User: The target is a gamma-glutamylcyclotransferase family protein from Alkalicoccobacillus.

Target sequence: MPTVFVYGTLLKNESNSHLLAGSVLLDANCYIYGELYDTSLGYPTVCVEMETDQVVWGELYEVRDEVLHKIDALEGYIGDELANDYDRLVINVYRRQAVTKALVYVYPSIKTAHMSLITSGRWRNR

Starting binder sequence: MARFTAAALRRLSREERKEAFFEYMLRYIDRVVPSSERRKAYRKVERLRRRFRAGELTPEEFQRAAAEVWRSLRQLRRRRRGREGR

Computed backbone of the complex, before any changes:
Amino acid sequence: MPTVFVYGTLLKNESNSHLLAGSVLLDANCYIYGELYDTSLGYPTVCVEMETDQVVWGELYEVRDEVLHKIDALEGYIGDELANDYDRLVINVYRRQAVTKALVYVYPSIKTAHMSLITSGRWRNR
Amino acid sequence: MARFTAAALRRLSREERKEAFFEYMLRYIDRVVPSSERRKAYRKVERLRRRFRAGELTPEEFQRAAAEVWRSLRQLRRRRRGREGR
């Protein structure tokens, strides 16, 4: 079963959290290394292309394949680097006692070049 | 896509990064917007670029305007799922 790290509208009690109903919450407060940006469209993105001390906080879920396909649809991921809305990568997720590889939805650096950094690393503290 | 990497972008000034962003948007249009909508899409990007070059936008205004252009471009793109079944 795929594992997904979420940091925006899929978070518990956020607008798209219903897509994760029935999925297994593995960790409610974990992080990745990356830069969290405000798209100004009511949702965030992250960029993970460069090494950074900044962290992005979120939740880790284990999801069925059909749920992953729905998340891909929400995020506009189709597997074409230029045509994706969000890209999807495998990245290390840091938990209190473990590091877990998970899927994460990201923007390439060029798409975040004009966006405001959310320095807290938490979508809810923007 | 290699010329839009984080490493490549860090060598550019802030102004040059904005110009690279506009070029990226034009490439996005060429790849995903149907030919019947492409002129409309280019005009949206060109309008934003002209306002930027004229110094008409604060950083916050530019971010909002760029976000609205992206939203519009996404609405104009072709349906992708039927093409590949994804």

All structures and effects here come from computed predictions of the interface, not from measurements.

In round 1, what does Y24D/Q63L do to the binder?

Reply: The pair is predicted to be severely damaging. In the parent sequence, Y24 on helix 2 lies against target I110 and K111, while Q63 on helix 4 hydrogen bonds to target D38, S40 and S116. Aspartate replaces an aromatic ring with a small charged group, and leucine's side chain cannot hydrogen bond. Either loss could matter, but the variant cannot be placed reliably on the target, and neither mutation is kept.

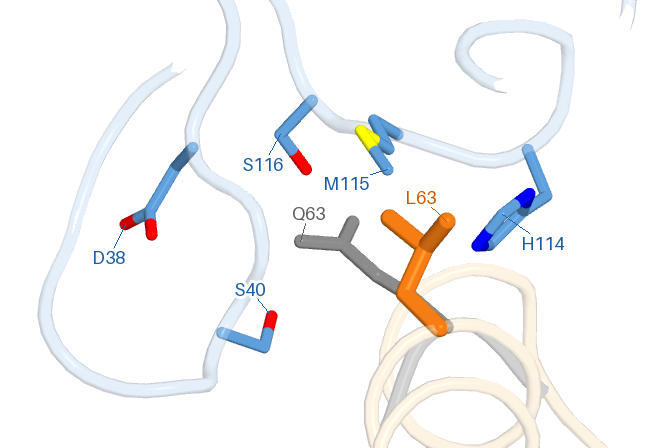
Q63L overlaid on the earlier pose, with the old side chain in gray, the new one in orange, and target D38, S40, H114, M115 and S116 in blue. Only one of the repeated predictions is pictured each time, with dashes for its possible hydrogen bonds; the text follows the consensus of the predictions, so the two can differ.

User: What about F21T in round 2?

Reply: It is predicted to be tolerated. F21 on helix 2 rests against target H114, whereas threonine only grazes target I110 and A113. Binder M1 and W70 also lose contacts. The ring seems dispensable here, but with no gain, the parent sequence stays.

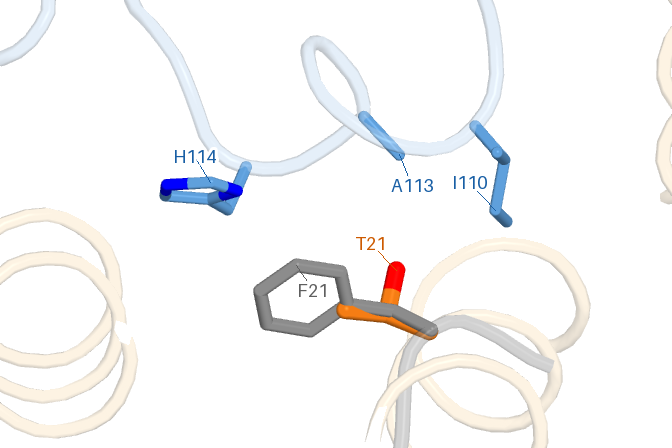
F21T with target I110, A113 and H114.

User: How does R17H fare in round 3?

Reply: It ranks far lower than the parent sequence and is dropped. R17 on helix 2 only brushes target I110, and the variant has no dependable modelled pose. That faint contact does not explain so large an effect.

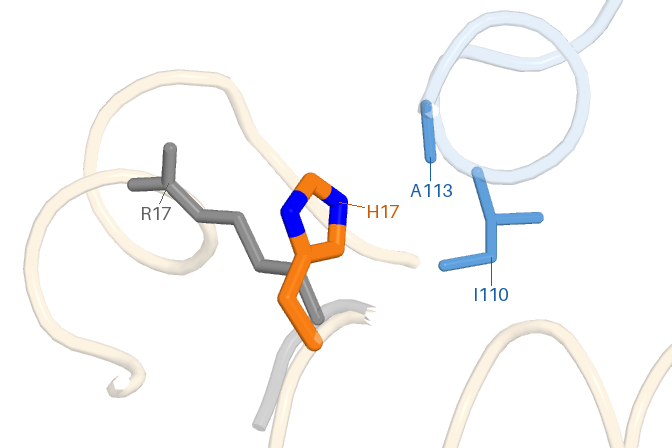
R17H with target I110 and A113.

User: Round 4 tries K18F/R71A. What happens?

Reply: Together they are predicted to improve binding, and both enter the parent sequence. On helix 2, K18 has no stable partner, while phenylalanine lightly touches target H114. On helix 4, alanine retains little of R71's contact with target L41. Binder A6 and R10 also lose contact with target M50. A ring near the histidine may help, as might shedding positive charge, but neither mutation is tested alone.

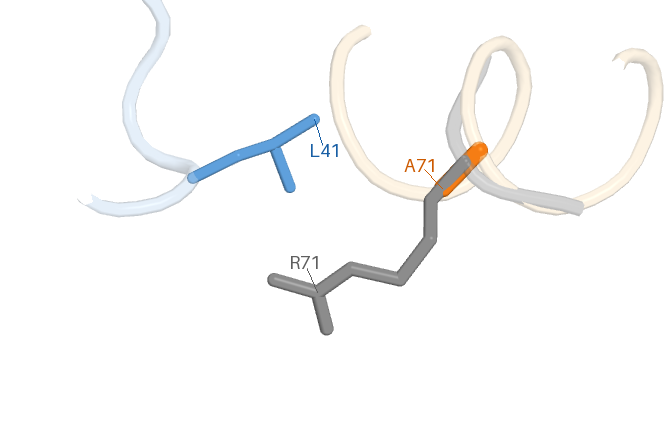
R71A with target L41.

User: And A20N in round 5?

Reply: A large drop in binding is predicted, so alanine stays. A20 on helix 2 just reaches target I110, and asparagine presses against it more fully. The binder shifts, and its A6 and Q63 lose hydrogen bonds to target E49 and the S116 backbone, respectively. A polar amide is probably a poor neighbor for the hydrophobic isoleucine.

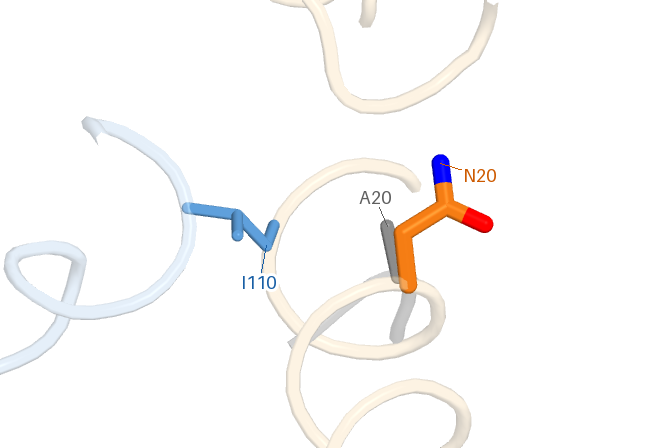
A20N with target I110.

User: What does R81Y do in round 6?

Reply: It is predicted to boost binding greatly and joins the parent sequence. R81 on helix 4 makes no lasting contact, but tyrosine settles against target I78 and A83, plausibly covering a nonpolar patch with its ring. Elsewhere, binder R3 gains a salt bridge to target E81, and binder F18 meets target A113 and H114. Binder F4 and Q63 give up some contacts, so the effect may not be purely local.

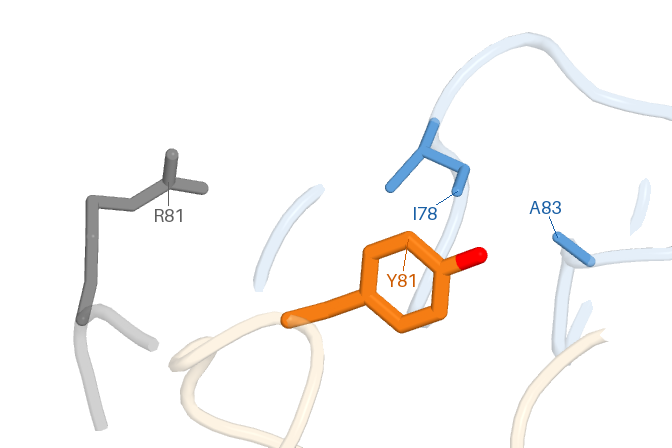
R81Y with target I78 and A83, the old binder overlaid on the new pose.

User: Round 7 is W70F/R77A. How does it compare?

Reply: It ranks far worse and is set aside. Both positions are on helix 4. Phenylalanine preserves W70's contact with target K111, but alanine loses R77's hydrogen bonds to the backbone of target G76 and A83. The pose moves, and binder R3 and A6 let go of target E81 and E49. The arginine may help hold the helix in place, though the two mutations' effects cannot be separated here.

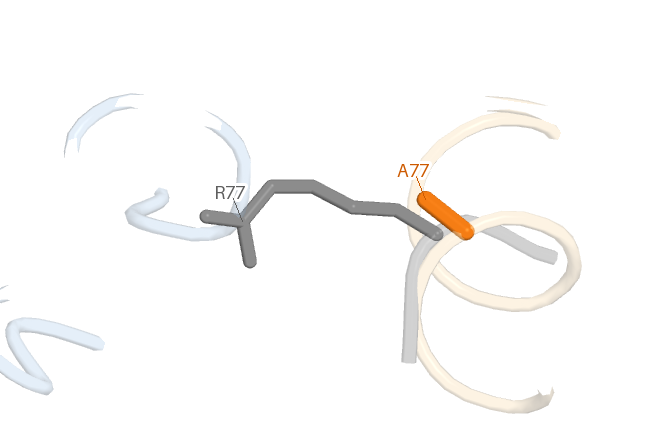
R77A, with the old binder overlaid on the new pose.

User: What comes of R74Q in round 8?

Reply: It ranks about level with the parent sequence, which is retained. R74 on helix 4 forms a salt bridge with target D85, and glutamine substitutes a hydrogen bond to the same residue. A neutral polar partner appears sufficient for this aspartate.

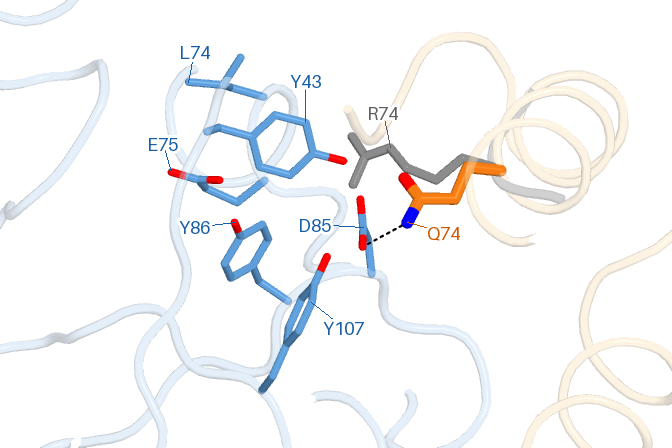
R74Q with target residues including Y43, D85 and Y107.

User: And A67G in round 9?

Reply: This mutation is predicted to impair binding sharply and is not kept. A67 on helix 4 sits against target L41, while glycine only skims target L41 and H114. Binder R3 loses its salt bridge and F18 its packing, although binder M1 and F4 gain contacts. Removing the methyl group probably leaves a gap, and glycine may also loosen the helix.

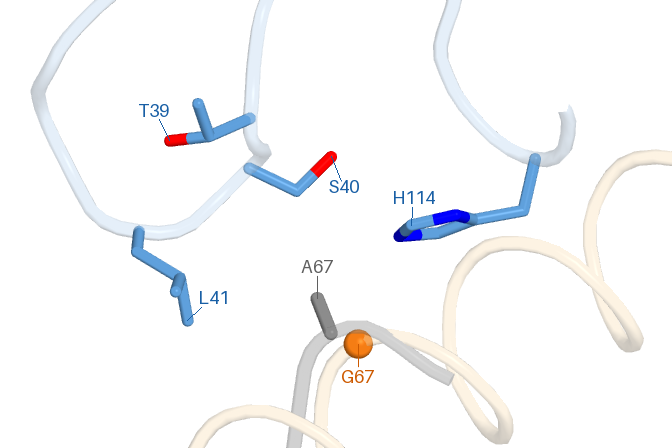
A67G with target T39, S40, L41 and H114.

User: How does V32L do in round 10?

Reply: Leucine ranks much lower, so the parent sequence stands. V32 on helix 2 touches target A83, and leucine reaches target L82 as well. However, binder R31 loses contact with target A83, and binder F18 and F21 with target A113. The larger side chain may crowd this spot and disturb the helix's fit.

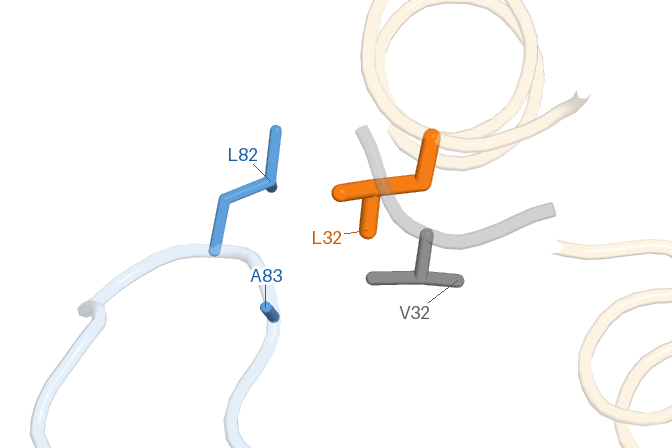
V32L with target L82 and A83.

User: What is the result of R74S/R77E in round 11?

Reply: The combination is predicted to be highly damaging and is discarded. On helix 4, serine gives up the salt bridge to target D85, and glutamate loses the hydrogen bonds to the backbone of target G76 and A83. Serine is probably too short, while glutamate cannot donate to backbone carbonyls and brings negative charge near an acidic target loop. Either could account for the decline.

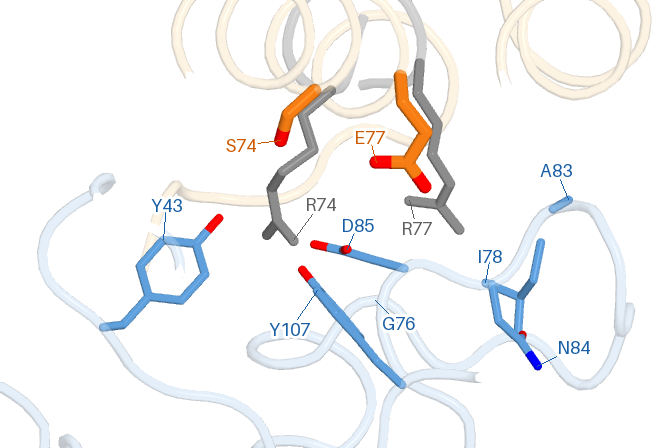
R74S/R77E with target residues including Y43, G76, A83 and D85.

User: Round 12 tries A20V/V32A. What happens?

Reply: This pair is predicted to be advantageous, and both helix 2 mutations are carried forward. V20 makes fuller contact with target I110 than alanine does, and A32 still meets target A83. Binder F21 and Y28 gain contacts with those two residues, respectively, and binder R74 hydrogen bonds to target Y43, though some other contacts disappear. Valine may supply the nonpolar surface that asparagine lacks, and alanine may avoid leucine's crowding, but neither can be credited alone.

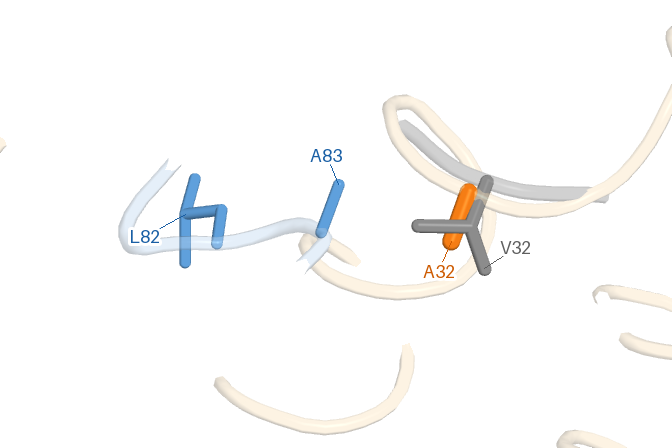
V32A with target L82 and A83.

User: What about A67G/R74Q in round 13?

Reply: It ranks far worse, leaving the parent sequence unchanged. Glycine again weakens helix 4's contact with target L41, while Q74 hydrogen bonds to target Y43 and D85 without the salt bridge. The single mutations in rounds 8 and 9 point to glycine as the likely cause.

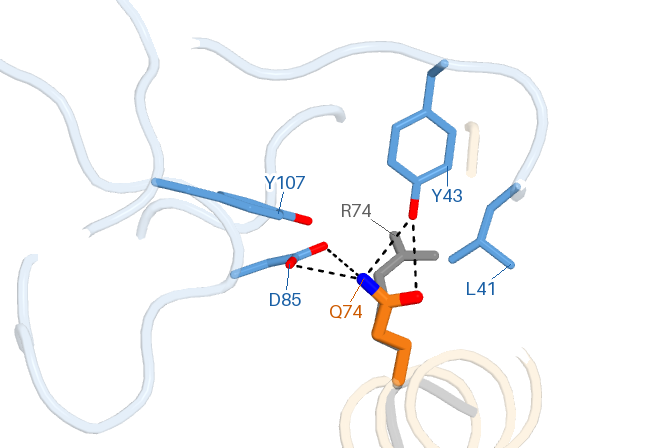
R74Q with target L41, Y43, D85 and Y107.

User: How does W70F fare by itself in round 14?

Reply: It is predicted to diminish binding, so tryptophan remains on helix 4. Phenylalanine keeps the contact with target K111 and adds target H114, but binder Y28 parts from target A83, and binder R86 loses a backbone hydrogen bond to target L74. The larger ring may seat the binder better, which suggests that W70F contributes to the decline in round 7.

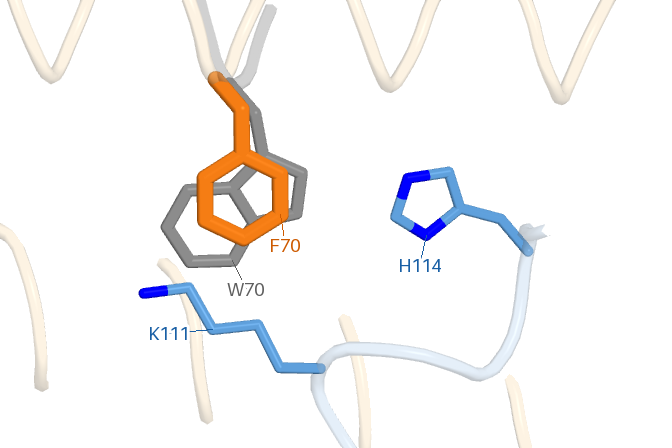
W70F with target K111 and H114.

User: Round 15 puts A67G into the current parent sequence. What is the outcome?

Reply: Once more it ranks far lower and is rejected. Glycine makes only glancing contact with target L41 and H114, and binder Y28 comes away from target A83. The same outcome in a different background supports a role for alanine's methyl group.

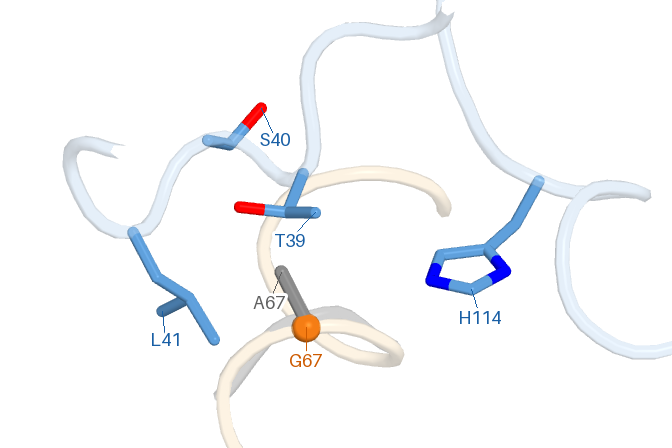
A67G with target T39, S40, L41 and H114.

User: And S35E/R74Q in round 16?

Reply: The pair is predicted to be tolerated but is not adopted. Position 35 on helix 3 has no persistent target contact as either residue. Q74 lacks the salt bridge but hydrogen bonds to target Y43, D85 and Y107, again suggesting that reach and hydrogen bonding matter more here than charge.

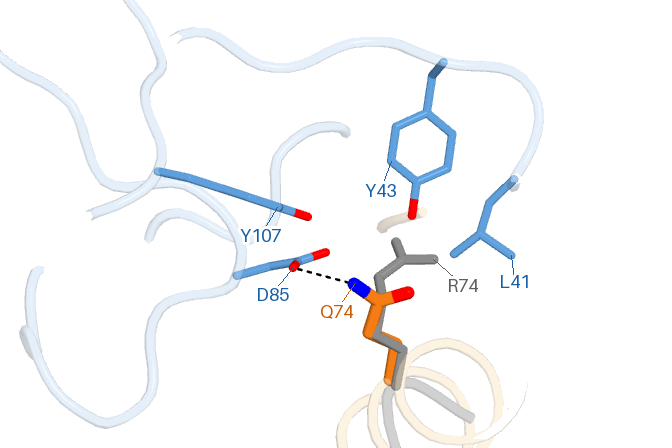
R74Q with target L41, Y43, D85 and Y107.

User: What does F4T/F18Y do in round 17?

Reply: It ranks worse, and neither mutation is kept. Position 4, in a binder loop, only brushes target E49 before and after. On helix 2, Y18 retains the ring's contacts with target A113 and H114 and adds a hydrogen bond to the A113 backbone. These contacts do not explain the decline or show which mutation causes it.

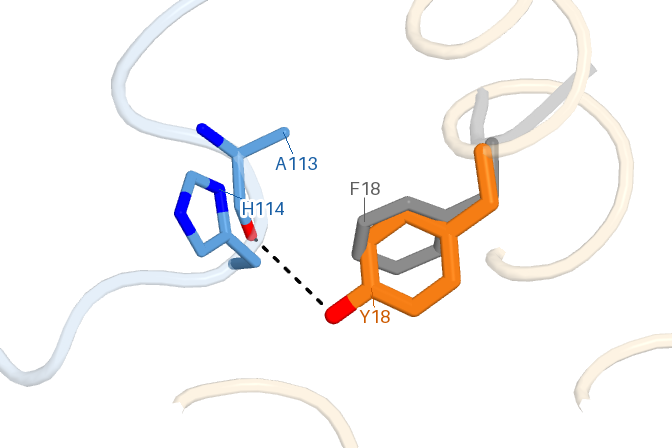
F18Y with target A113 and H114.

User: Which design ranks highest overall?

Reply: The parent sequence from round 12, carrying K18F/A20V/V32A/R71A/R81Y. It ranks far higher than the starting binder, and its interface is predicted with confidence.

Final sequence: MARFTAAALRRLSREERFEVFFEYMLRYIDRAVPSSERRKAYRKVERLRRRFRAGELTPEEFQRAAAEVWASLRQLRRRRYGREGR

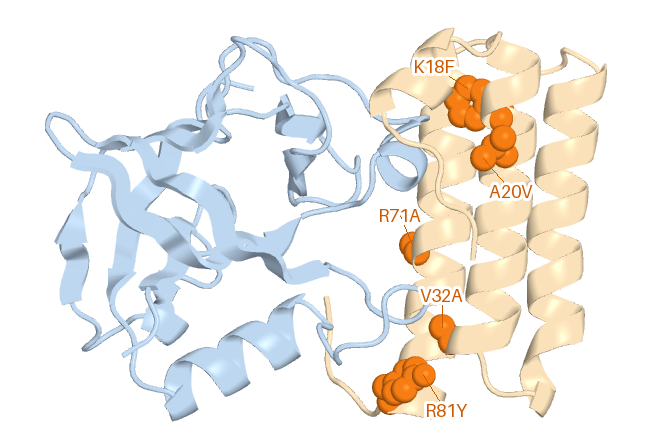
The whole final complex, with the target in pale blue, the binder in pale orange and the side chains that differ from the start as orange spheres.

User: What does this target want from a binder?

Reply: The predictions favor an interface carried mainly by helices 2 and 4, with nonpolar side chains sized to their sites. The clearest gain is tyrosine at binder position 81, against target I78 and A83. Helix 4 also does best with alanine at 67 against target L41 and tryptophan at 70 against target K111. On helix 2, the favored residues are phenylalanine at 18 beside target H114, valine at 20 beside target I110 and alanine at 32 beside target A83, although these, like alanine at 71, are supported only by paired mutations.

For polar contacts, the predictions favor arginine or glutamine at binder position 74, facing target D85. Paired mutations also argue for keeping binder R77 against the backbone of target G76 and A83, binder Q63 near target S40 and S116, and the ring of binder Y24 over target I110 and K111.

The binder substitutions to avoid, by these predictions, are glycine at 67, asparagine at 20, leucine at 32, histidine at 17 and phenylalanine at 70, along with Y24D/Q63L, W70F/R77A, R74S/R77E and F4T/F18Y. Several of these add contacts yet rank lower, so a new contact is best judged alongside what the rest of the interface loses.